# Remodeling a Nanobody Interface on a DUF952 Domain-Containing Protein

The target is a DUF952 domain-containing protein from Anaerolineae.

Target sequence: MNIYHIVTAGTWREALEYGTYNADTLKNEGFIHCCTLTQIAGVKEMWFKGISDLLQLEIDPQLLSSDLKYEDSHQTGELFPHIYGPLNLDAVIKVTVCE

Starting nanobody, numbered sequentially along the chain: QVQLQESGGGLVQAGGSLRLSCAASGRTSSIKTVGWFRQAPGKEREFVAAVLWNAGYTYNADSVKGRFTISRDNAKNTVSLQMNSLKPEDTAVYYCAAVDQNRIKMEAFPYWGQGTQVTVSS

The two are predicted to dock like this:
């Protein structure tokens, strides 16, 4: 089942230039925060409200080079997908503009 | 193993339009990014626009945003650059380039066309 990550267009451009996507949370928390299709709306509301120029990355977990774990780091009773390492860009199979 | 051929360059007055085309042949099934780059006299080659073939994403450099549109035609193995509201500073040789990765960094592109001249007169 595909997973999703929300990123600004500027950050995505930097990743396309660099060759991998290394979210700041890799250094600070050890993983990249992702969500499932049904979790996207809640994540946008909680973390991205009022932010423009957002892109939604659709990621095929079978193409990931880094480990994927489903965890409840906020004790909400809900598991979220976390990528433990850099996101290889070829795992991104679709990019759409968030409204 | 991938050949790229640009066409559509020429002389145009400021404010005018041109449409560039890039025809791809050879082993094109692995290509993930096609981009346009340009080089003005005395300047370094710079990124203009790209399309991420399978991911459906297009990206334009800030200097051409709103004026240039990159598009693709999978049936014809072609990528086009529609250039509107042209300015003298758009004068350059325009190159089509391709790579088998989701990338826009010029150094990552192994396949290049020969270039087509665009000249915008004031």
């Amino acid at each position: 089942m595909n997973i999703y990550h929300i990123v600004t267009a500027g950050t995505w451009r930097e990743a396309l230039e660099y060759g991998t996507y290394n979210a700041d949370t890799l250094k600070n928390e050890g993983f990249i925060h992702c969500c499932t299709l049904t979790q996207i709306a809640g994540v946008k509301e909680m973390w991205f409200k009022g932010i423009s120029d957002l892109l939604q990355l659709e990621i095929d977990p079978q193409l990931l080079s880094s480990d994927l774990k489903y965890e409840d780091s906020h004790q909400t009773g809900e598991l979220f997908p976390h990528i433990y390492g850099p996101l290889n860009l070829d795992a991104v199979i679709k990019v759409t503009v968030c409204e | 193993q991938v050949q790229l051929q640009e066409s559509g360059g020429g002389l145009v007055q400021a404010g005018g339009s041109l449409r560039l085309s890039c025809a791809a042949s050879g082993r094109t099934s692995s290509i993930k990014t096609v981009g346009w780059f340009r080089q003005a006299p005395g300047k370094e080659r710079e990124f203009v626009a790209a399309v991420l073939w399978n991911a459906g994403y297009t990206y334009n450099a800030d200097s051409v945003k709103g004026r240039f549109t990159i598009s693709r035609d999978n049936a014809k193995n072609t990528v086009s650059l529609q250039m509107n509201s042209l300015k003298p500073e758009d004068t350059a040789v325009y190159y089509c380039a391709a790579v088998d990765q989701n990338r826009i960094k010029m150094e990552a592109f192994p396949y290049w066309g020969q270039g087509t001249q665009v000249t915008v007169s004031s």

Every structure and every binding effect described here was computed, and none was measured.

## CDR3 at N102 and the face of CDR2

The first mutant carried N102R, a swap in CDR3 of the starting nanobody, which served as the current lead. The change was predicted to impair binding to the target, and N102 stayed. In the lead, the N102 side chain hydrogen-bonded to the backbone of target residues L89 and V92 and packed against L89, while its own backbone bonded to D90. The model could not place R102 reliably. The larger arginine probably could not reproduce the compact hydrogen bonding of asparagine.

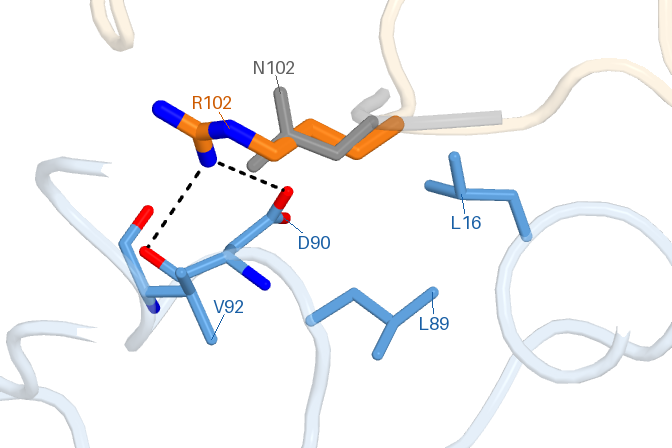
N102R in close-up, with the old side chain in gray, the new one in orange and target residues L16, L89, D90 and V92 in blue. Dashes in these pictures mark polar contacts in a single prediction; the discussion ignores those that don't recur across predictions.

The next mutant carried Y57M, in CDR2. Its grip on the target was predicted to loosen, and the swap was dropped. Y57 had packed against W12, L55 and V95 of the target, a largely nonpolar patch. No dependable position emerged for M57. Methionine is also greasy, but it has neither the aromatic ring nor the hydroxyl of tyrosine, and that loss is a likely reason for the decline.

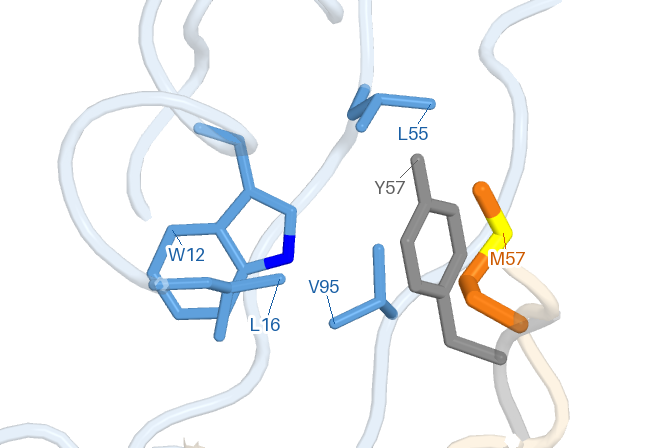
Y57M beside target residues W12, L16, L55 and V95.

A combined mutant then brought together A55D, Y57D and Y59F in CDR2 with K105R in CDR3. Placed in the current lead, the set was predicted to shift binding very unfavorably, and none of it was kept. A55 had paired with target V95 backbone to backbone, Y57 had packed on its nonpolar patch, Y59 had hydrogen-bonded to and packed on target R13, and K105 had lain against target E17. The model gave no trustworthy arrangement for the replacements. Two new acidic groups near nonpolar target residues may have been unwelcome, but the blame cannot be divided among the four swaps.

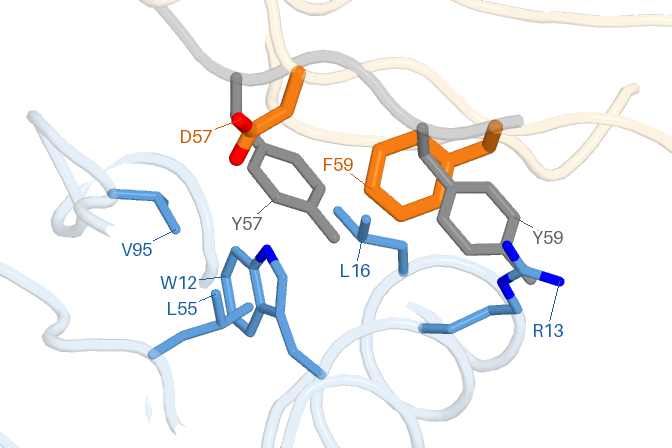
Y59F and Y57D, with target residues W12, R13, L16, L55 and V95.

## R103 and Q101 in CDR3

R103S altered a CDR3 arginine. Taken alone, this mutant may well bind the target far less tightly than the current lead, according to the prediction, so R103 remained. The arginine side chain had hydrogen-bonded to the backbone of target residues L16 and E17 and packed on G19. S103 had no reliably modelled position. Serine lacks the length and positive charge of arginine, so it probably could not make the same reach.

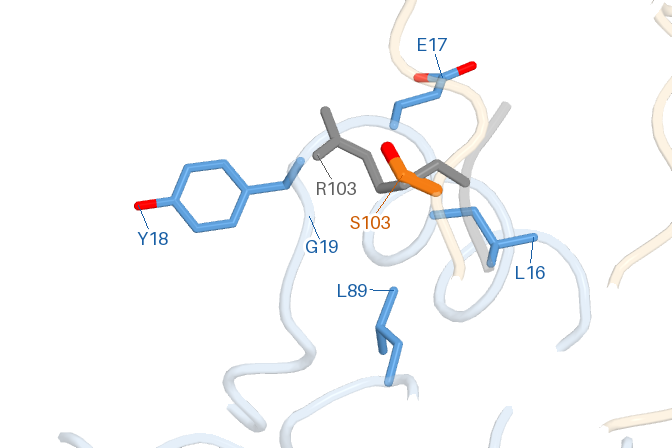
R103S near target residues L16, E17, Y18, G19 and L89.

Q101R changed another CDR3 position. The likely effect was stronger binding, by a plain margin in the predictions, and the mutant became the current lead. The contacts explain little of this: Q101 had only brushed target D90, and R101 did no more. One plausible inference is that a positive charge sat better than a neutral amide near the negative charge of D90.

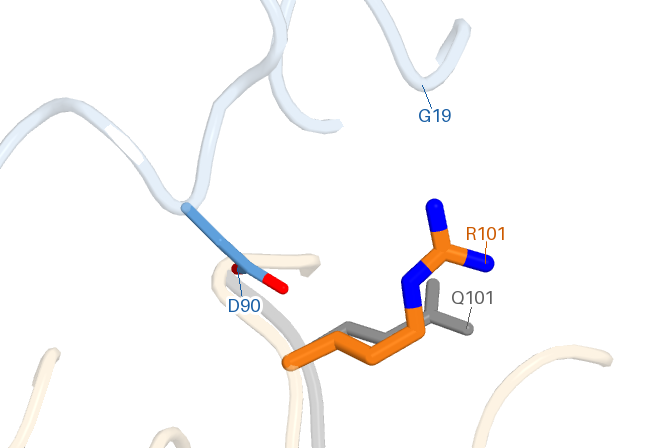
Q101R near target residues G19 and D90.

## The middle of CDR1

T33I, made on the lead carrying R101, changed a CDR1 residue that had no lasting contact with the target. The swap was predicted to boost binding greatly, and I33 was carried forward. The new side chain packed against target L16, a good match for a nonpolar isoleucine and a probable source of the gain.

Contacts elsewhere moved too. A55 now packed on target V95 rather than K94. Y57 gained packing on A9 and a hydrogen bond to D53 but lost its packing on V95, and the backbone bond from N102 to D90 disappeared. The improvement therefore accompanied a wider resettling of the interface.

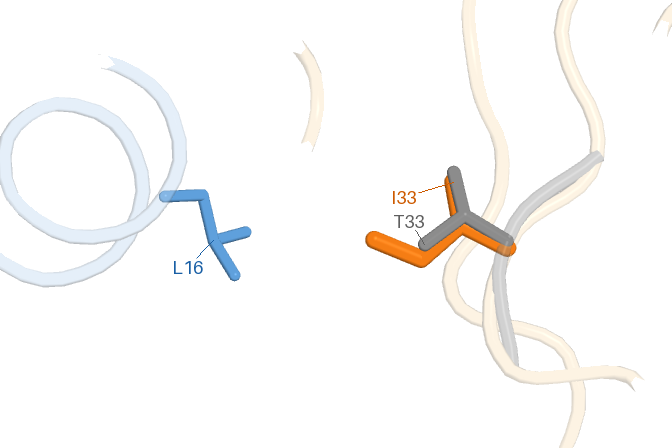
T33I beside target residue L16, with the old binder laid onto the new pose.

## R103 and its CDR2 neighbors

R103G tested the same arginine again, now in the lead with I33. The mutant's grip on the target was predicted to loosen severely, and the swap was rejected. R103 still hydrogen-bonded through its side chain to the backbone of L16 and E17 and packed on G19. G103 kept no steady contact, and the nanobody settled in a different pose. With no side chain at all, glycine could not supply the long, charged reach that the site seemed to favor.

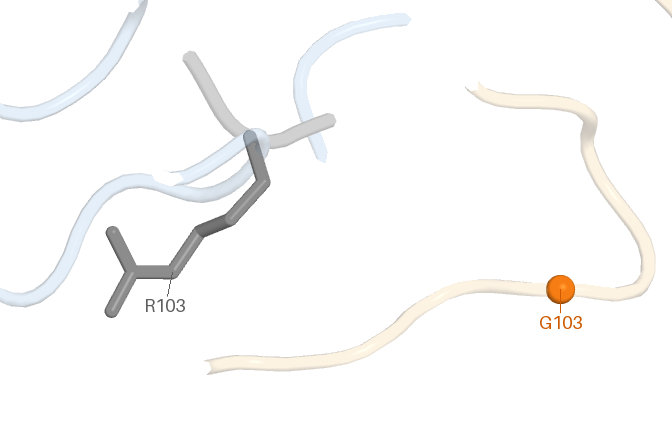
R103G, with the old binder laid onto the new pose and no target residue close enough to be drawn.

The next mutant joined L52D, A55M and Y57H in CDR2 to R103Y in CDR3. Together they were predicted to shift binding very unfavorably, and the lead was unchanged. L52 had made only light contact with W12, L16, L55 and V95 of the target. A55 had packed on V95 and T96, while Y57 had packed on A9, L55 and V97 and hydrogen-bonded to D53. R103 had held its usual contacts. The new side chains could not be placed with confidence. Losing the arginine may have contributed, since R103S and R103G were also predicted to do harm, but this combination does not isolate it.

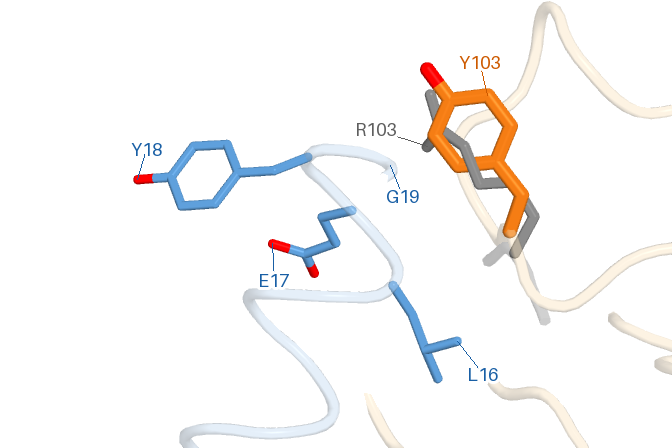
R103Y near target residues L16, E17, Y18 and G19.

Another combined mutant carried L52I/Y59W/R103F/K105N, spanning CDR2 and CDR3. It may well bind the target far less tightly than the current lead, by the prediction, and was set aside. Y59 had packed on target residues A9 and R13 and hydrogen-bonded to the A9 backbone, while K105 had only grazed L16 and E17. None of the four replacements had a dependable modelled position. R103F again removed the positive charge at that site, a possible factor, though the separate effects remain unknown.

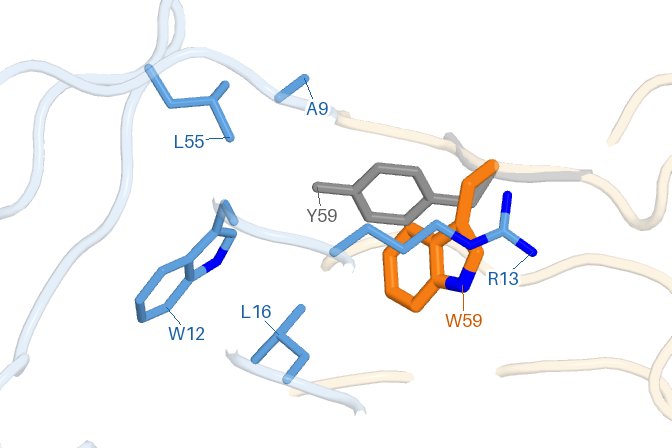
Y59W laid onto the earlier design's pose, with target residues A9, W12, R13, L16 and L55.

K105R then tested the CDR3 lysine by itself. The predicted effect was binding neither stronger nor weaker, so the lead kept K105. The arginine did pack on target E17, where lysine had touched only lightly. Both side chains are long and positively charged, which probably accounts for the similar result.

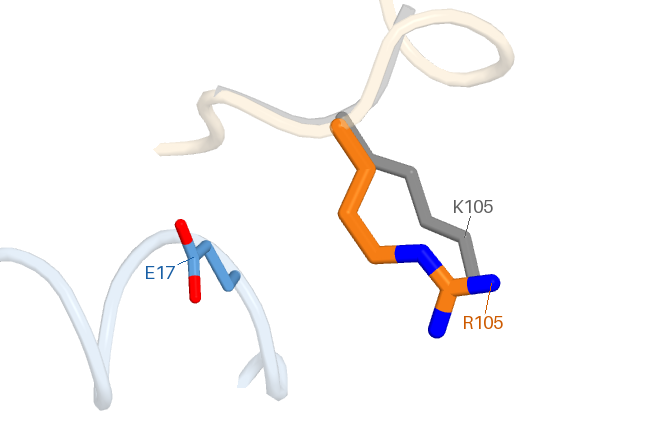
K105R facing target residue E17.

## The small residue in CDR2

A55L enlarged a CDR2 alanine. Swapped into the current lead, it was predicted to impair binding severely, and A55 was retained. On contacts alone this is surprising: L55 still packed on target V95 and T96 and added V97. Y57, however, lost its own packing on V97. The extra bulk may have crowded a place suited to a small side chain.

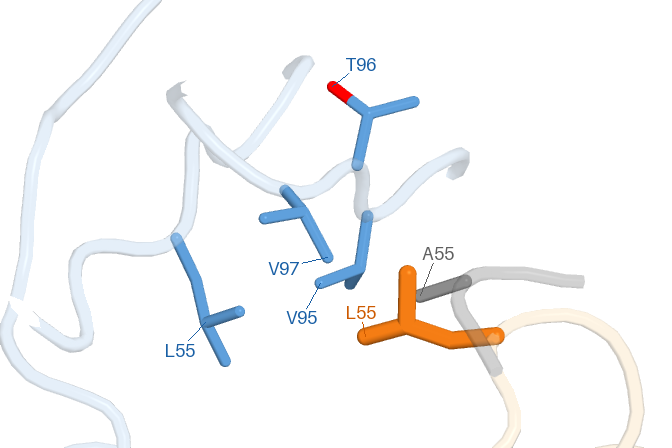
A55L near target residues L55, V95, T96 and V97.

## CDR3 beyond the direct contacts

D100E made a conservative swap in CDR3. The mutant's grip on the target was predicted neither to tighten nor to loosen, and D100 stayed. Neither side chain had a steady contact with the target, although N102 lost its packing on L89. Since both residues are acidic and differ little in size, a small effect is reasonable.

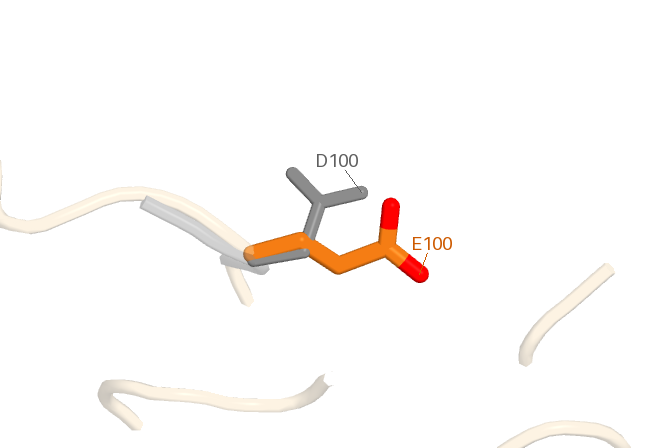
D100E, with no target residue close enough to be drawn.

A four-part mutant combined V34M in CDR1 with K105R, M106A and A108D in CDR3. Placed in the current lead, the set was predicted to shift binding favorably, by a plain margin, and all four swaps were carried forward. R105 packed on target E17, while M34, A106 and D108 had no steady target contact. A55 regained a backbone pairing with V95, yet R103 lost its listed hydrogen bonds and its packing on G19.

These mixed changes do not explain the gain. K105R had looked neutral by itself, so the other swaps, or the combination, probably mattered.

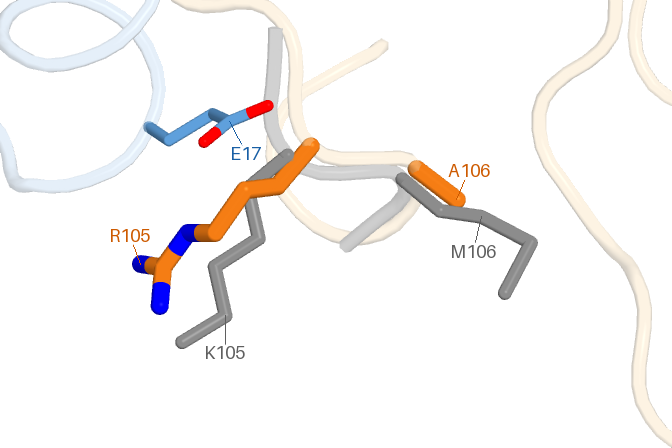
K105R and M106A, with target residue E17.

## The three loops together

The next mutant carried I33A in CDR1, L52I and Y57F in CDR2, and R105N in CDR3. It may well bind the target far less tightly than the current lead, by the prediction, and all four swaps were discarded. In the model, the nanobody moved to a different site. A33 merely skimmed target M46, I52 packed on M46 and F48, and F57 packed among H5, I6, H33, C34, C35 and V43. N105 had no steady contact.

Lost were the packing of I33 on L16, the hydrogen bond from Y57 to D53 and the packing of R105 on E17. Losing nonpolar bulk at position 33 may have helped to release the old pose, but the other swaps could have done so too.

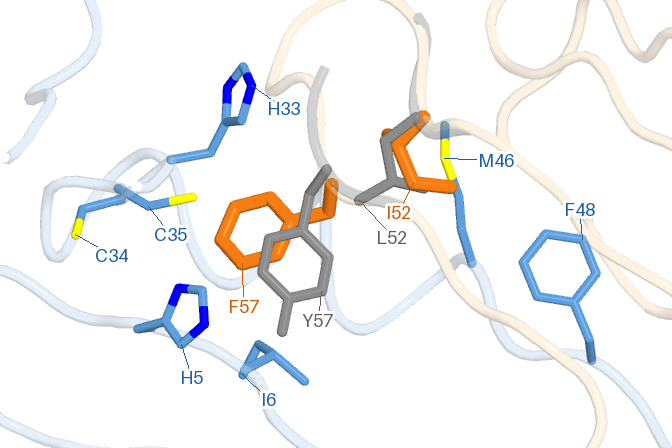
Y57F and L52I near target residues H5, I6, H33, C34, C35, M46 and F48, with the old binder laid onto the new pose.

N54D/A55M/R101H/R105K changed two positions in CDR2 and two in CDR3. Binding was predicted to get much weaker, and the lead stood. In that lead, N54 packed on target K94, A55 paired with the V95 backbone and packed on V95 and T96, R101 formed a salt bridge with D90, and R105 packed on E17. The replacements had no reliable placement. Weakening the positive charge at 101 may have cost the attraction to D90, but the added bulk at 55 is another candidate.

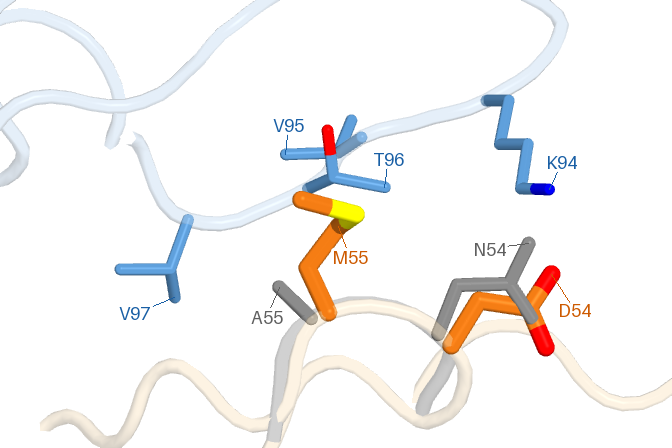
A55M and N54D laid onto the earlier design's pose, with target residues K94, V95, T96 and V97.

## I104 and N102 at the helix and loop

I104K replaced a nonpolar CDR3 residue with a charged one. Swapped into the current lead, it was predicted to impair binding severely, and I104 was kept. The isoleucine had packed on target residues L16 and E17, but K104 could not be positioned confidently. The likely problem was placing a charge where a nonpolar side chain had met L16, even with acidic E17 nearby.

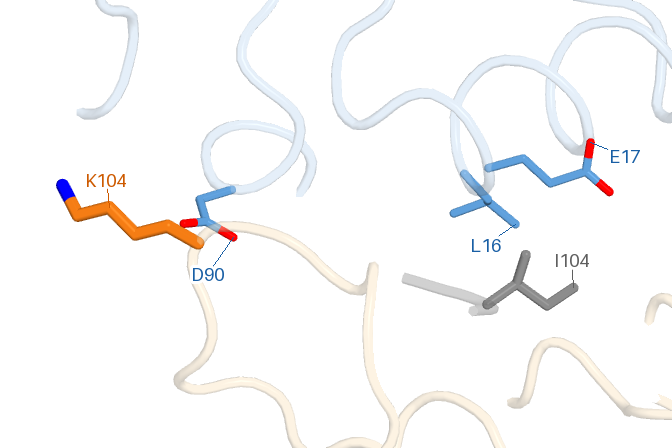
I104K laid onto the earlier design's pose, with target residues L16, E17 and D90.

N102H returned to the CDR3 asparagine. The mutant's grip on the target was predicted to loosen severely, and N102 stayed. Its side chain had packed on target residues W12 and L89 and hydrogen-bonded to the backbone of L89 and V92. H102 had no trustworthy modelled position. Histidine can also hydrogen-bond, but its bulkier ring probably could not copy the compact asparagine.

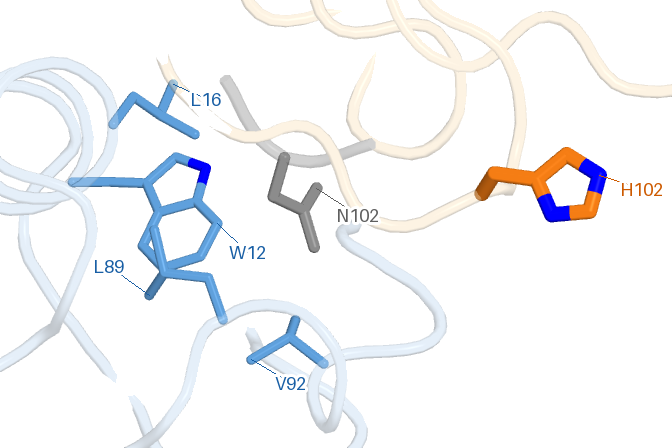
N102H laid onto the earlier design's pose, with target residues W12, L16, L89 and V92.

## The resulting interface

The overall best design was the lead that came through these comparisons, with T33I, V34M, Q101R, K105R, M106A and A108D. It was predicted to bind far more strongly than the starting nanobody, through a confidently modelled interface.

Best design: QVQLQESGGGLVQAGGSLRLSCAASGRTSSIKIMGWFRQAPGKEREFVAAVLWNAGYTYNADSVKGRFTISRDNAKNTVSLQMNSLKPEDTAVYYCAAVDRNRIRAEDFPYWGQGTQVTVSS

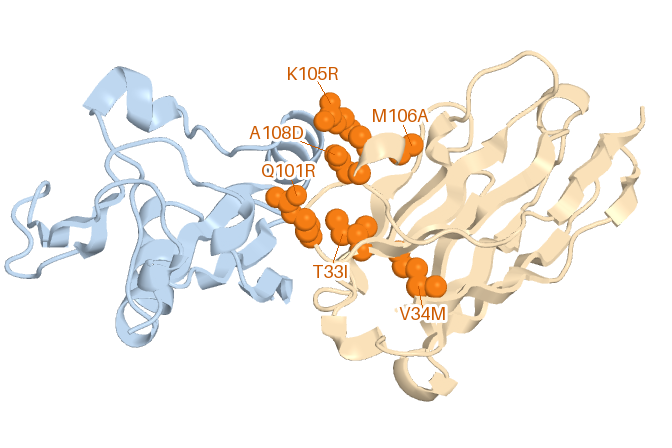
The whole complex, with the target in pale blue, the nanobody in pale orange and the side chains that differ from the start as orange spheres.

## What this target wants from a binder

The predictions favor nonpolar side chains facing target L16: isoleucine at binder position 33, and isoleucine rather than lysine at 104. At 102 they favor a compact asparagine that can hydrogen-bond to the backbone of L89 and V92. Both arginine and histidine were predicted to be worse there.

In CDR2, position 55 calls for a small residue beside V95 and T96, since leucine alone was predicted to do serious harm. Position 57 favors tyrosine, which packs on A9, L55 and V97 and hydrogen-bonds to D53. Methionine alone was predicted to be worse. Y59, beside A9 and R13, is worth keeping for now, but its replacements were tried only in combinations.

Positive charge suits the CDR3 positions near the target's acidic residues: arginine at 101 near D90, and lysine or arginine at 105 near E17. R103 also deserves caution. Serine and glycine were each predicted to be much worse there, though both were tested before its listed contacts vanished from the lead.

The main things to avoid are a charge at 104, extra bulk at 55 and the loss of asparagine at 102. The benefit of V34M, M106A and A108D remains unassigned, because they were tested only together with K105R.